Scientist: A tryptophan sits among the strands at this site on our target, a pathogenicity island protein. The binder is a nanobody, numbered sequentially along its chain rather than by an antibody scheme.

The target sequence is MKVAEKPSIDKRAERIGLITGISDEIYFCSISRISTVYLERLNKYEWMAWRETYLPNSDKLKSHRLIARGGIRYVLSEAKKYIKYVTR

The starting nanobody is QVQLQESGGGLVQAGGSLRLSCAASGSISRIFKNDWDRQAPGKQRELVATIPSVGYINYADSVKGRFTISRDNAKNTVYLQMNSLKPEDTAVYYCNAIILQRDIGFGKYWGQGTQVTVSS

Computed backbone of the complex, before any changes:
């Protein structure tokens, strides 16, 4: 018996503009020269998406903002909305 | 090459305390998530504590209030303070980390484990 076909988390993240860091663990995209969105697995069931903003010409963190925490479907949906909004 | 090394395990009486350390060495740009897992004989490996890059520390229900995870980013070391130990806490404890290496990218790394034995 074969498992029903379902898009991988890698493909789902890629569709919203994220790059795979480690399959099933962490994804990211730069949304400006000084800011990055991350999506990271917390445990078996929970994920977190957040934005980091850096000081100019530095890797030092200026600020961060939680986008969403929860199941993968919810977090991907919220990250998609956020990325779309900030890159319009 | 990145290596994770656990230390601090050993034999302790019930009610006692141990502090586990997990030091990361090698070409490290940044450490993201750190976890402590454990595996007792005849049981599945379970997540004990998670310290993510940003946001909330998380604990298994069985250790909440007794164990504390912390991280010293300057030393690339994560700790697990284990208080009020019970025989049920007897297990091999493993650390793991998501690490970004300069010019290589992200990787997930595991330590070899450290034995914790709690006698009654």
């Amino acid at each position: 018996m074969k498992v029903a076909e379902k898009p991988s988390i890698d493909k789902r993240a890629e569709r919203i503009g994220l790059i795979t860091g480690i399959s099933d663990e962490i994804y990211f995209c730069s949304i400006s020269r000084i800011s990055t969105v991350y999506l990271e697995r917390l445990n078996k069931y929970e994920w977190m998406a957040w934005r980091e903003t850096y000081l100019p010409n530095s890797d030092k963190l200026k600020s961060h903002r939680l986008i969403a925490r929860g199941g993968i479907r919810y977090v991907l949906s919220e990250a998609k909305k956020y990325i779309k909004y900030v890159t319009r | 090459q990145v290596q994770l090394q656990e230390s601090g395990g050993g034999l302790v009486q019930a009610g006692g305390s141990l502090r586990l350390s997990c030091a990361a060495s090698g070409s490290i740009s940044r450490i993201f998530k750190n976890d402590w897992d454990r595996q007792a004989p005849g049981k599945q490996r379970e997540l004990v504590a998670t310290i993510p890059s940003v946001g909330y520390i998380n604990y298994a229900d069985s250790v909440k209030g007794r164990f504390t995870i912390s991280r010293d980013n300057a030393k690339n070391t994560v700790y697990l303070q284990m208080n009020s130990l019970k025989p049920e806490d007897t297990a091999v404890y493993y650390c793991n980390a998501i690490i970004l290496q300069r010019d290589i990218g992200f990787g997930k790394y595991w330590g070899q484990g450290t034995q914790v034995t709690v006698s009654s």

Colleague: That is target W50, with target isoleucines and glutamates in the same site. Every structure and binding effect we discuss is a computational prediction, not a measurement. Each trial is compared with the parent, the best design so far.

Scientist: The first trial is K33N, in CDR1. The lysine forms a salt bridge with target E25 and hydrogen bonds involving the backbone at target E40 and R41. Does the edit make a better binder?

Colleague: No, a worse one is predicted. Asparagine only grazes target E40, and binder S53 loses contact with target W50. The shorter, neutral side chain probably cannot replace lysine's reach and charge.

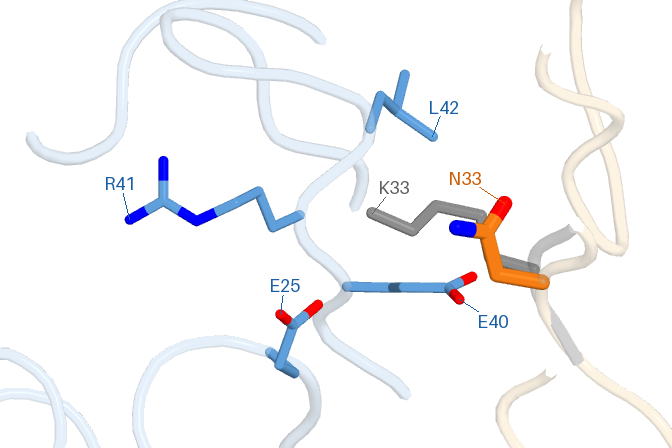
K33N near target E25, E40, R41 and L42, with the old side chain gray, the new one orange and target residues blue. Dashes in these pictures mark polar contacts in a single prediction; the text follows the consensus of the predictions, so the two can differ.

Scientist: V54 in CDR2 rests against target W50 and H64, and I98 in CDR3 against target I22 and E25. Suppose I say V54S/I98K would impair recognition. True?

Colleague: True, and severely, according to the prediction. No reliable bound arrangement emerges. Making two hydrophobic contacts polar may be too costly, but neither edit can be blamed individually.

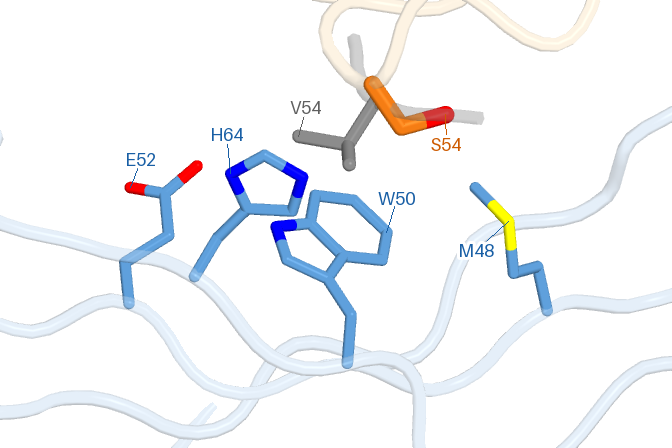
V54S laid onto the parent's pose, near target M48, W50, E52 and H64.

Scientist: How does I98T alone change binding, given that isoleucine's contacts with target I22 and E25?

Colleague: It leaves predicted binding about as it is, so the parent stays. Threonine just brushes target I22, I26 and E40. Close packing here seems dispensable, at least with a small, branched replacement.

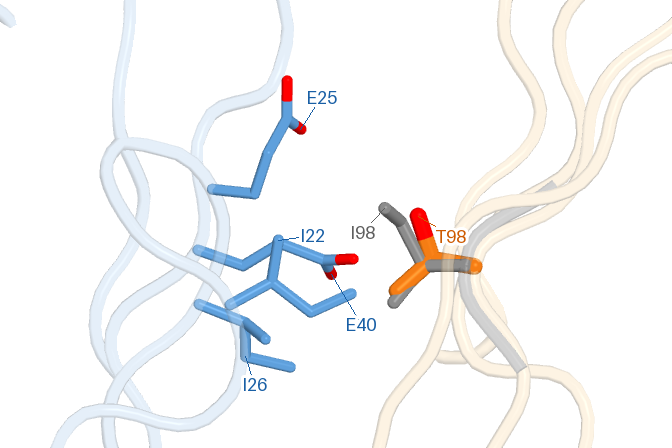
I98T near target I22, E25, I26 and E40.

Scientist: Binder F32 lies against target I26, Y38 and W50, while S53 hydrogen bonds to target E40 and touches W50. Would F32A/S53N be a gain or a loss?

Colleague: A large predicted loss, with no dependable placement on the target. Removing a ring from that hydrophobic cluster is a plausible cause, although S53N could contribute too.

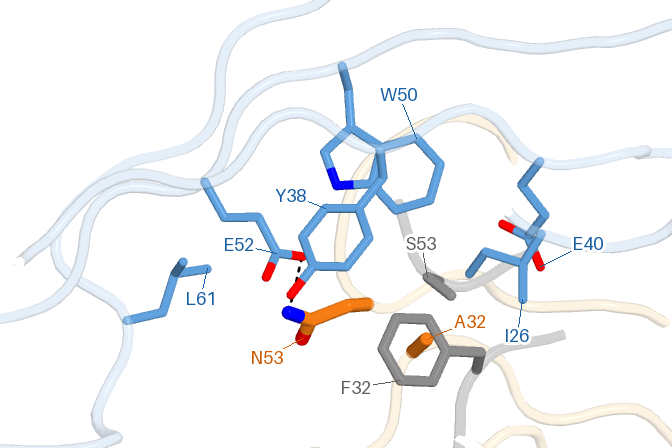
F32A/S53N near target I26, Y38, E40, W50, E52 and L61.

Scientist: I only have budget for variants that improve binding. N58 in CDR2 makes glancing contact with target N43. Does N58D qualify?

Colleague: It doesn't; predicted binding is flat. Aspartate forms a salt bridge with target R69 but also approaches target E46, so attraction and repulsion may cancel.

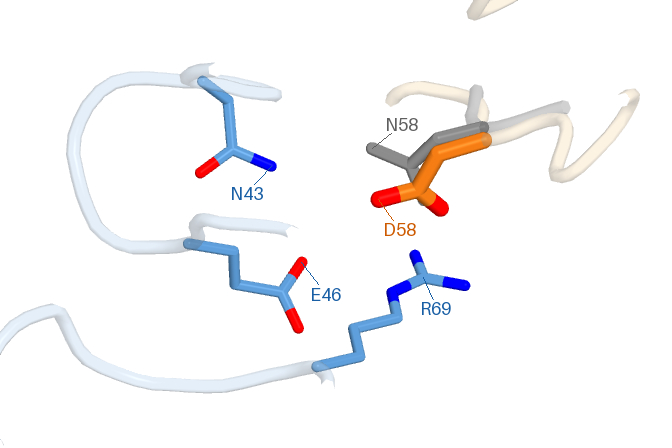
N58D near target N43, E46 and R69.

Scientist: Back to the serine that meets target E40 and W50. Does S53E make a better binder?

Colleague: Yes, the prediction says it does, and S53E becomes the parent. Yet the glutamate has no persistent contact with the target, so the contacts don't explain the gain.

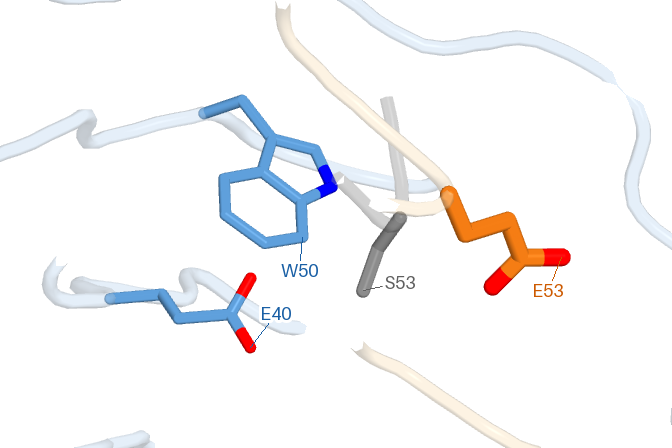
S53E near target E40 and W50.

Scientist: Binder Y56 now leans on target L42 and R69, and F106 in CDR3 covers target G21, I22, I26 and F28. Y56R/F106I would impair recognition: true?

Colleague: True, predicted recognition falls sharply. Arginine still touches target R69, putting positive charges together, while isoleucine keeps the other three contacts but misses G21. Repulsion, poorer coverage or both could be responsible.

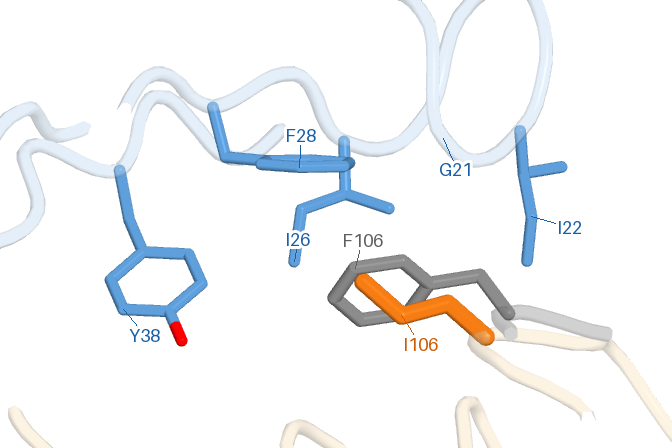
F106I near target G21, I22, I26, F28 and Y38.

Scientist: S29 in CDR1 has no lasting contact with the target. Briefly, what does S29F do?

Colleague: Predicted binding is essentially unchanged, and the edit is not kept. The ring reaches target D59, but a charged aspartate probably offers it little hydrophobic burial.

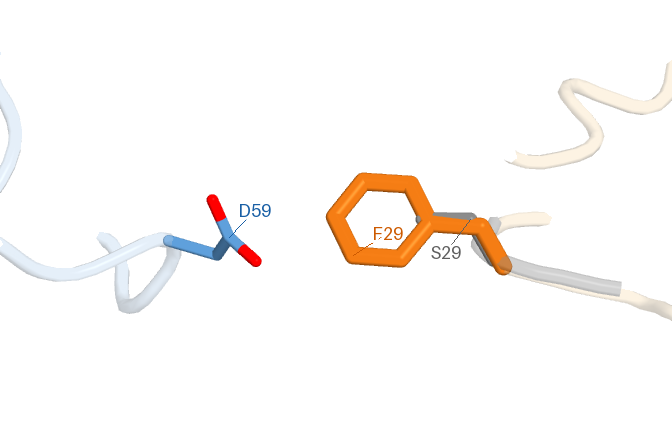
S29F near target D59.

Scientist: Binder E53 has no regular partner on the target either. Is E53G a gain or a loss?

Colleague: A predicted loss. Glycine finds no partner, and binding suffers despite new contacts elsewhere, including binder P52 with target M48. Glutamate might help shape the loop or its electrostatics, but the contacts can't tell us.

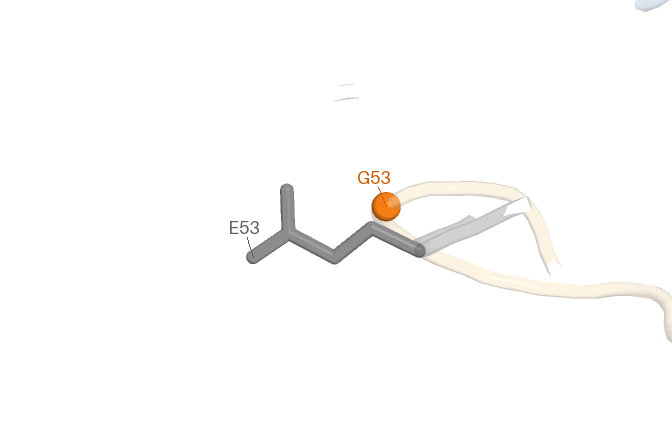
E53G, with no target residue close enough to be drawn.

Scientist: In CDR2, G55 only skims target M48, as N58 does target N43. Does G55F/N58D earn a place in my budget?

Colleague: It does; predicted binding goes up, and both edits join S53E in the parent. F55 spreads across target M48, W50, H64, R65 and L66. D58 hydrogen bonds to target N43, though it remains near E46. Binder K33 gives up its bonds to target E25 and R41 and rests against E40, while binder E53 comes near target E52. The ring probably helps by filling space that glycine left empty. N58D alone was neutral on an earlier parent, but this trial doesn't separate the two.

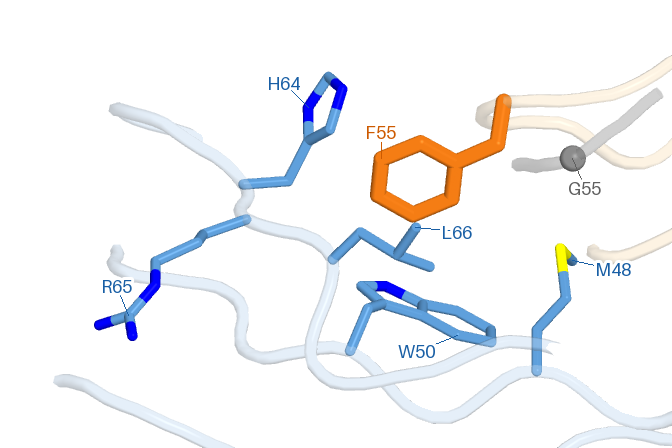
G55F near target M48, W50, H64, R65 and L66.

Scientist: So binder E53 sits near a like charge, target E52, and V54 still touches target W50 and H64. Does E53G/V54L make a better binder?

Colleague: No, a far worse one in the prediction. Glycine has no stable contact, and leucine meets target E52, L61 and H64 but not W50. Binder Y56 also loses target L66. Leucine may fit poorly, but E53G has already hurt on its own.

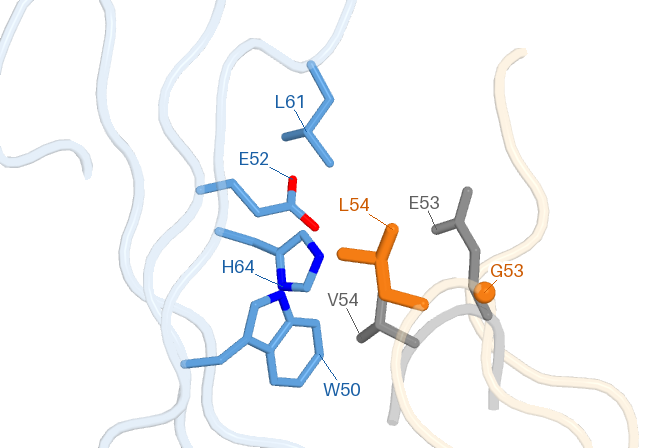
V54L/E53G near target W50, E52, L61 and H64.

Scientist: Binder Y56 now contacts target M48, L66 and R69, and F106 still covers target G21, I22, I26 and F28. My claim is that Y56W/F106M impairs recognition. True?

Colleague: True, it is predicted to suffer. Both replacements keep the same partners, but binder F32 loses target W50 and binder F55 loses target R65. A bulkier ring or a more flexible side chain may unsettle the wider fit; we can't say which.

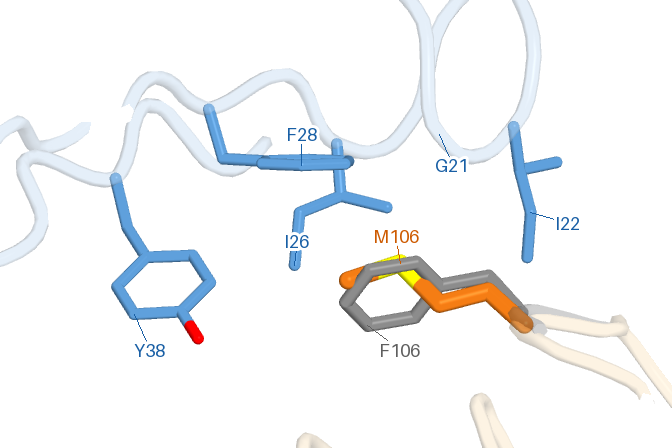
F106M near target G21, I22, I26, F28 and Y38.

Scientist: How does S29F/E53G change binding? The serine has no steady partner, and the glutamate is beside target E52.

Colleague: It badly erodes predicted binding. F29 reaches target D59 and G53 makes a backbone hydrogen bond to target E40. Binder K33 regains its early bonds, but binder L47, P52 and Y56 lose target N43, M48 and L66, respectively. The earlier single edits make glycine the likelier culprit.

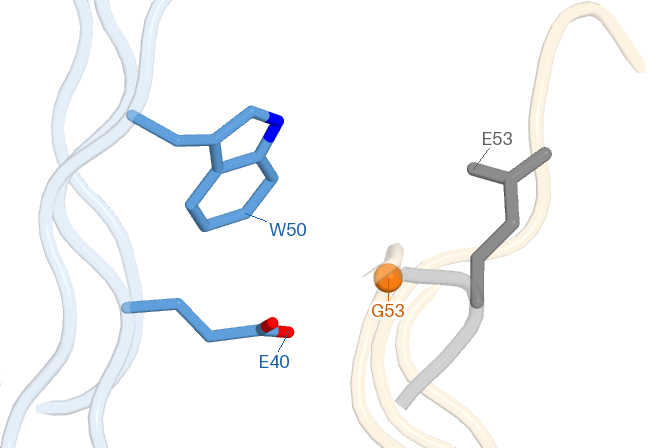
E53G near target E40 and W50.

Scientist: K108 in CDR3 lies along target E25 and forms a salt bridge with it. With binder E53 again starting near target E52, is E53G/K108R a gain or a loss?

Colleague: A heavy predicted loss. Arginine keeps the salt bridge without the packing, and glycine has no consistent contact. Binder L47 and D58 lose target N43, and Y56 loses target M48. With glycine present, this says little about arginine itself.

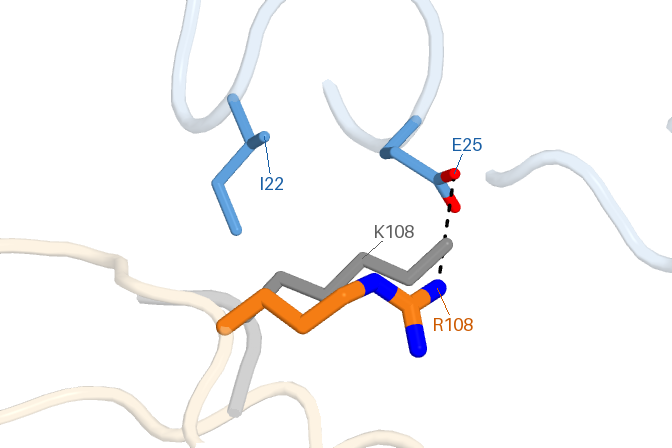
K108R near target I22 and E25.

Scientist: Then take E53G alone on this parent, removing the charge near target E52. Is it worth my budget?

Colleague: It isn't; predicted binding drops steeply. Glycine again lacks a partner, and binder D58 trades its hydrogen bond to target N43 for a salt bridge with R69. Extra loop flexibility is one possible cause, though the contacts don't settle it. This edit could by itself account for the large losses in the pairs containing it.

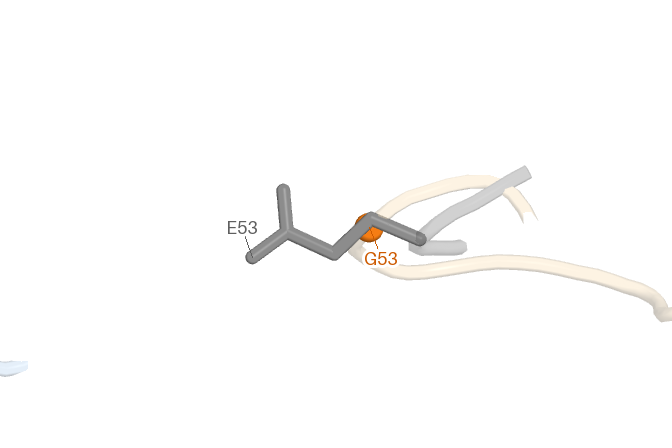
E53G on the current parent, with no target residue near enough to be drawn.

Scientist: Binder F55 spans target M48, W50, H64, R65 and L66. Does F55M make a better binder?

Colleague: No, a much worse one is predicted. Methionine holds none of those contacts consistently. Since glycine also scarcely engages here, the patch seems to favor a broad, rigid ring, with hydrophobicity alone not being enough.

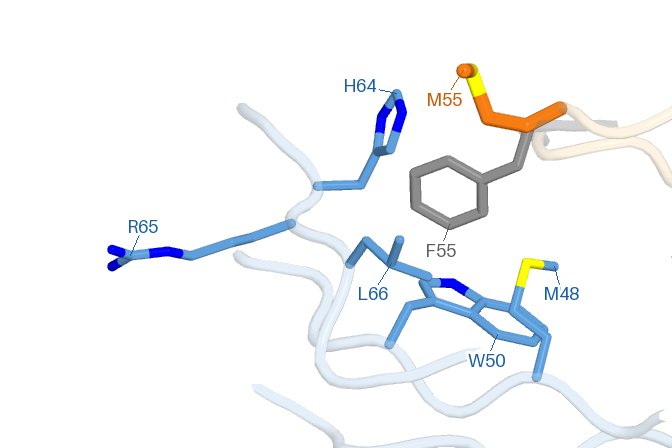
F55M near target M48, W50, H64, R65 and L66.

Scientist: Binder F32 meets target I26, Y38 and W50, and F106 meets target G21, I22, I26 and F28. F32L/F106W would impair recognition. True?

Colleague: True, with a large predicted drop. Leucine keeps target I26 and W50 but swaps Y38 for E40, and tryptophan retains only I22. Binder P52 also loses target L42 and M48. The larger ring may not fit, and leucine may cover too little, but their effects aren't separated.

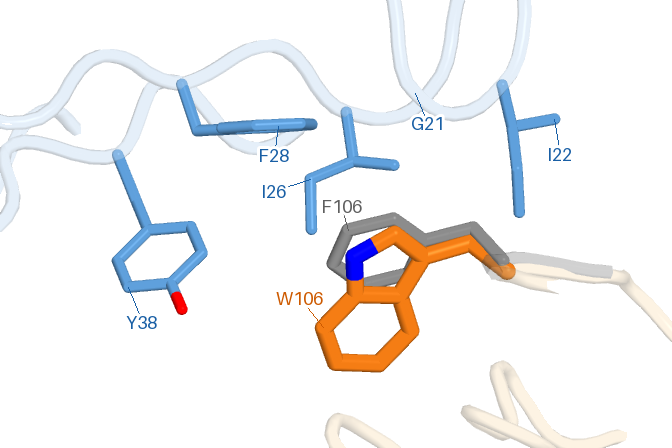
F106W near target G21, I22, I26, F28 and Y38.

Scientist: Which design comes out best overall?

Colleague: The one carrying S53E/G55F/N58D. It is predicted to bind far better than the start, with a confidently modelled interface.

Its sequence is QVQLQESGGGLVQAGGSLRLSCAASGSISRIFKNDWDRQAPGKQRELVATIPEVFYIDYADSVKGRFTISRDNAKNTVYLQMNSLKPEDTAVYYCNAIILQRDIGFGKYWGQGTQVTVSS

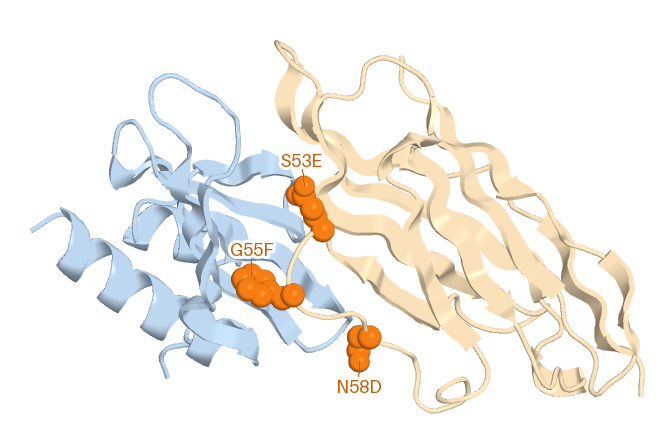
The whole final complex, with the target pale blue, the binder pale orange and side chains that differ from the start as orange spheres.

Scientist: What does this target want from a binder?

Colleague: The predictions favor aromatic coverage of its strands. Binder F55 lies over target M48, W50 and their neighbors, flanked by V54 and Y56. Binder F32 meets target I26, Y38 and W50, and F106 covers the patch around target I22 and F28. The evidence is most direct for F55, since the others change only in paired edits.

They also favor glutamate at binder position 53, for reasons the contacts don't reveal, and lysine over asparagine at 33, judged on the starting design. Binder R30 and K108 supply salt bridges to target E52 and E25, though their individual value is untested. Threonine at 98, aspartate at 58 and phenylalanine at 29 each make little predicted difference alone.

The predictions argue against glycine at 53 and methionine at 55, and suggest caution about resizing the other aromatic residues or placing a positive charge beside target R69. An added salt bridge or hydrogen bond does not by itself mean better predicted binding.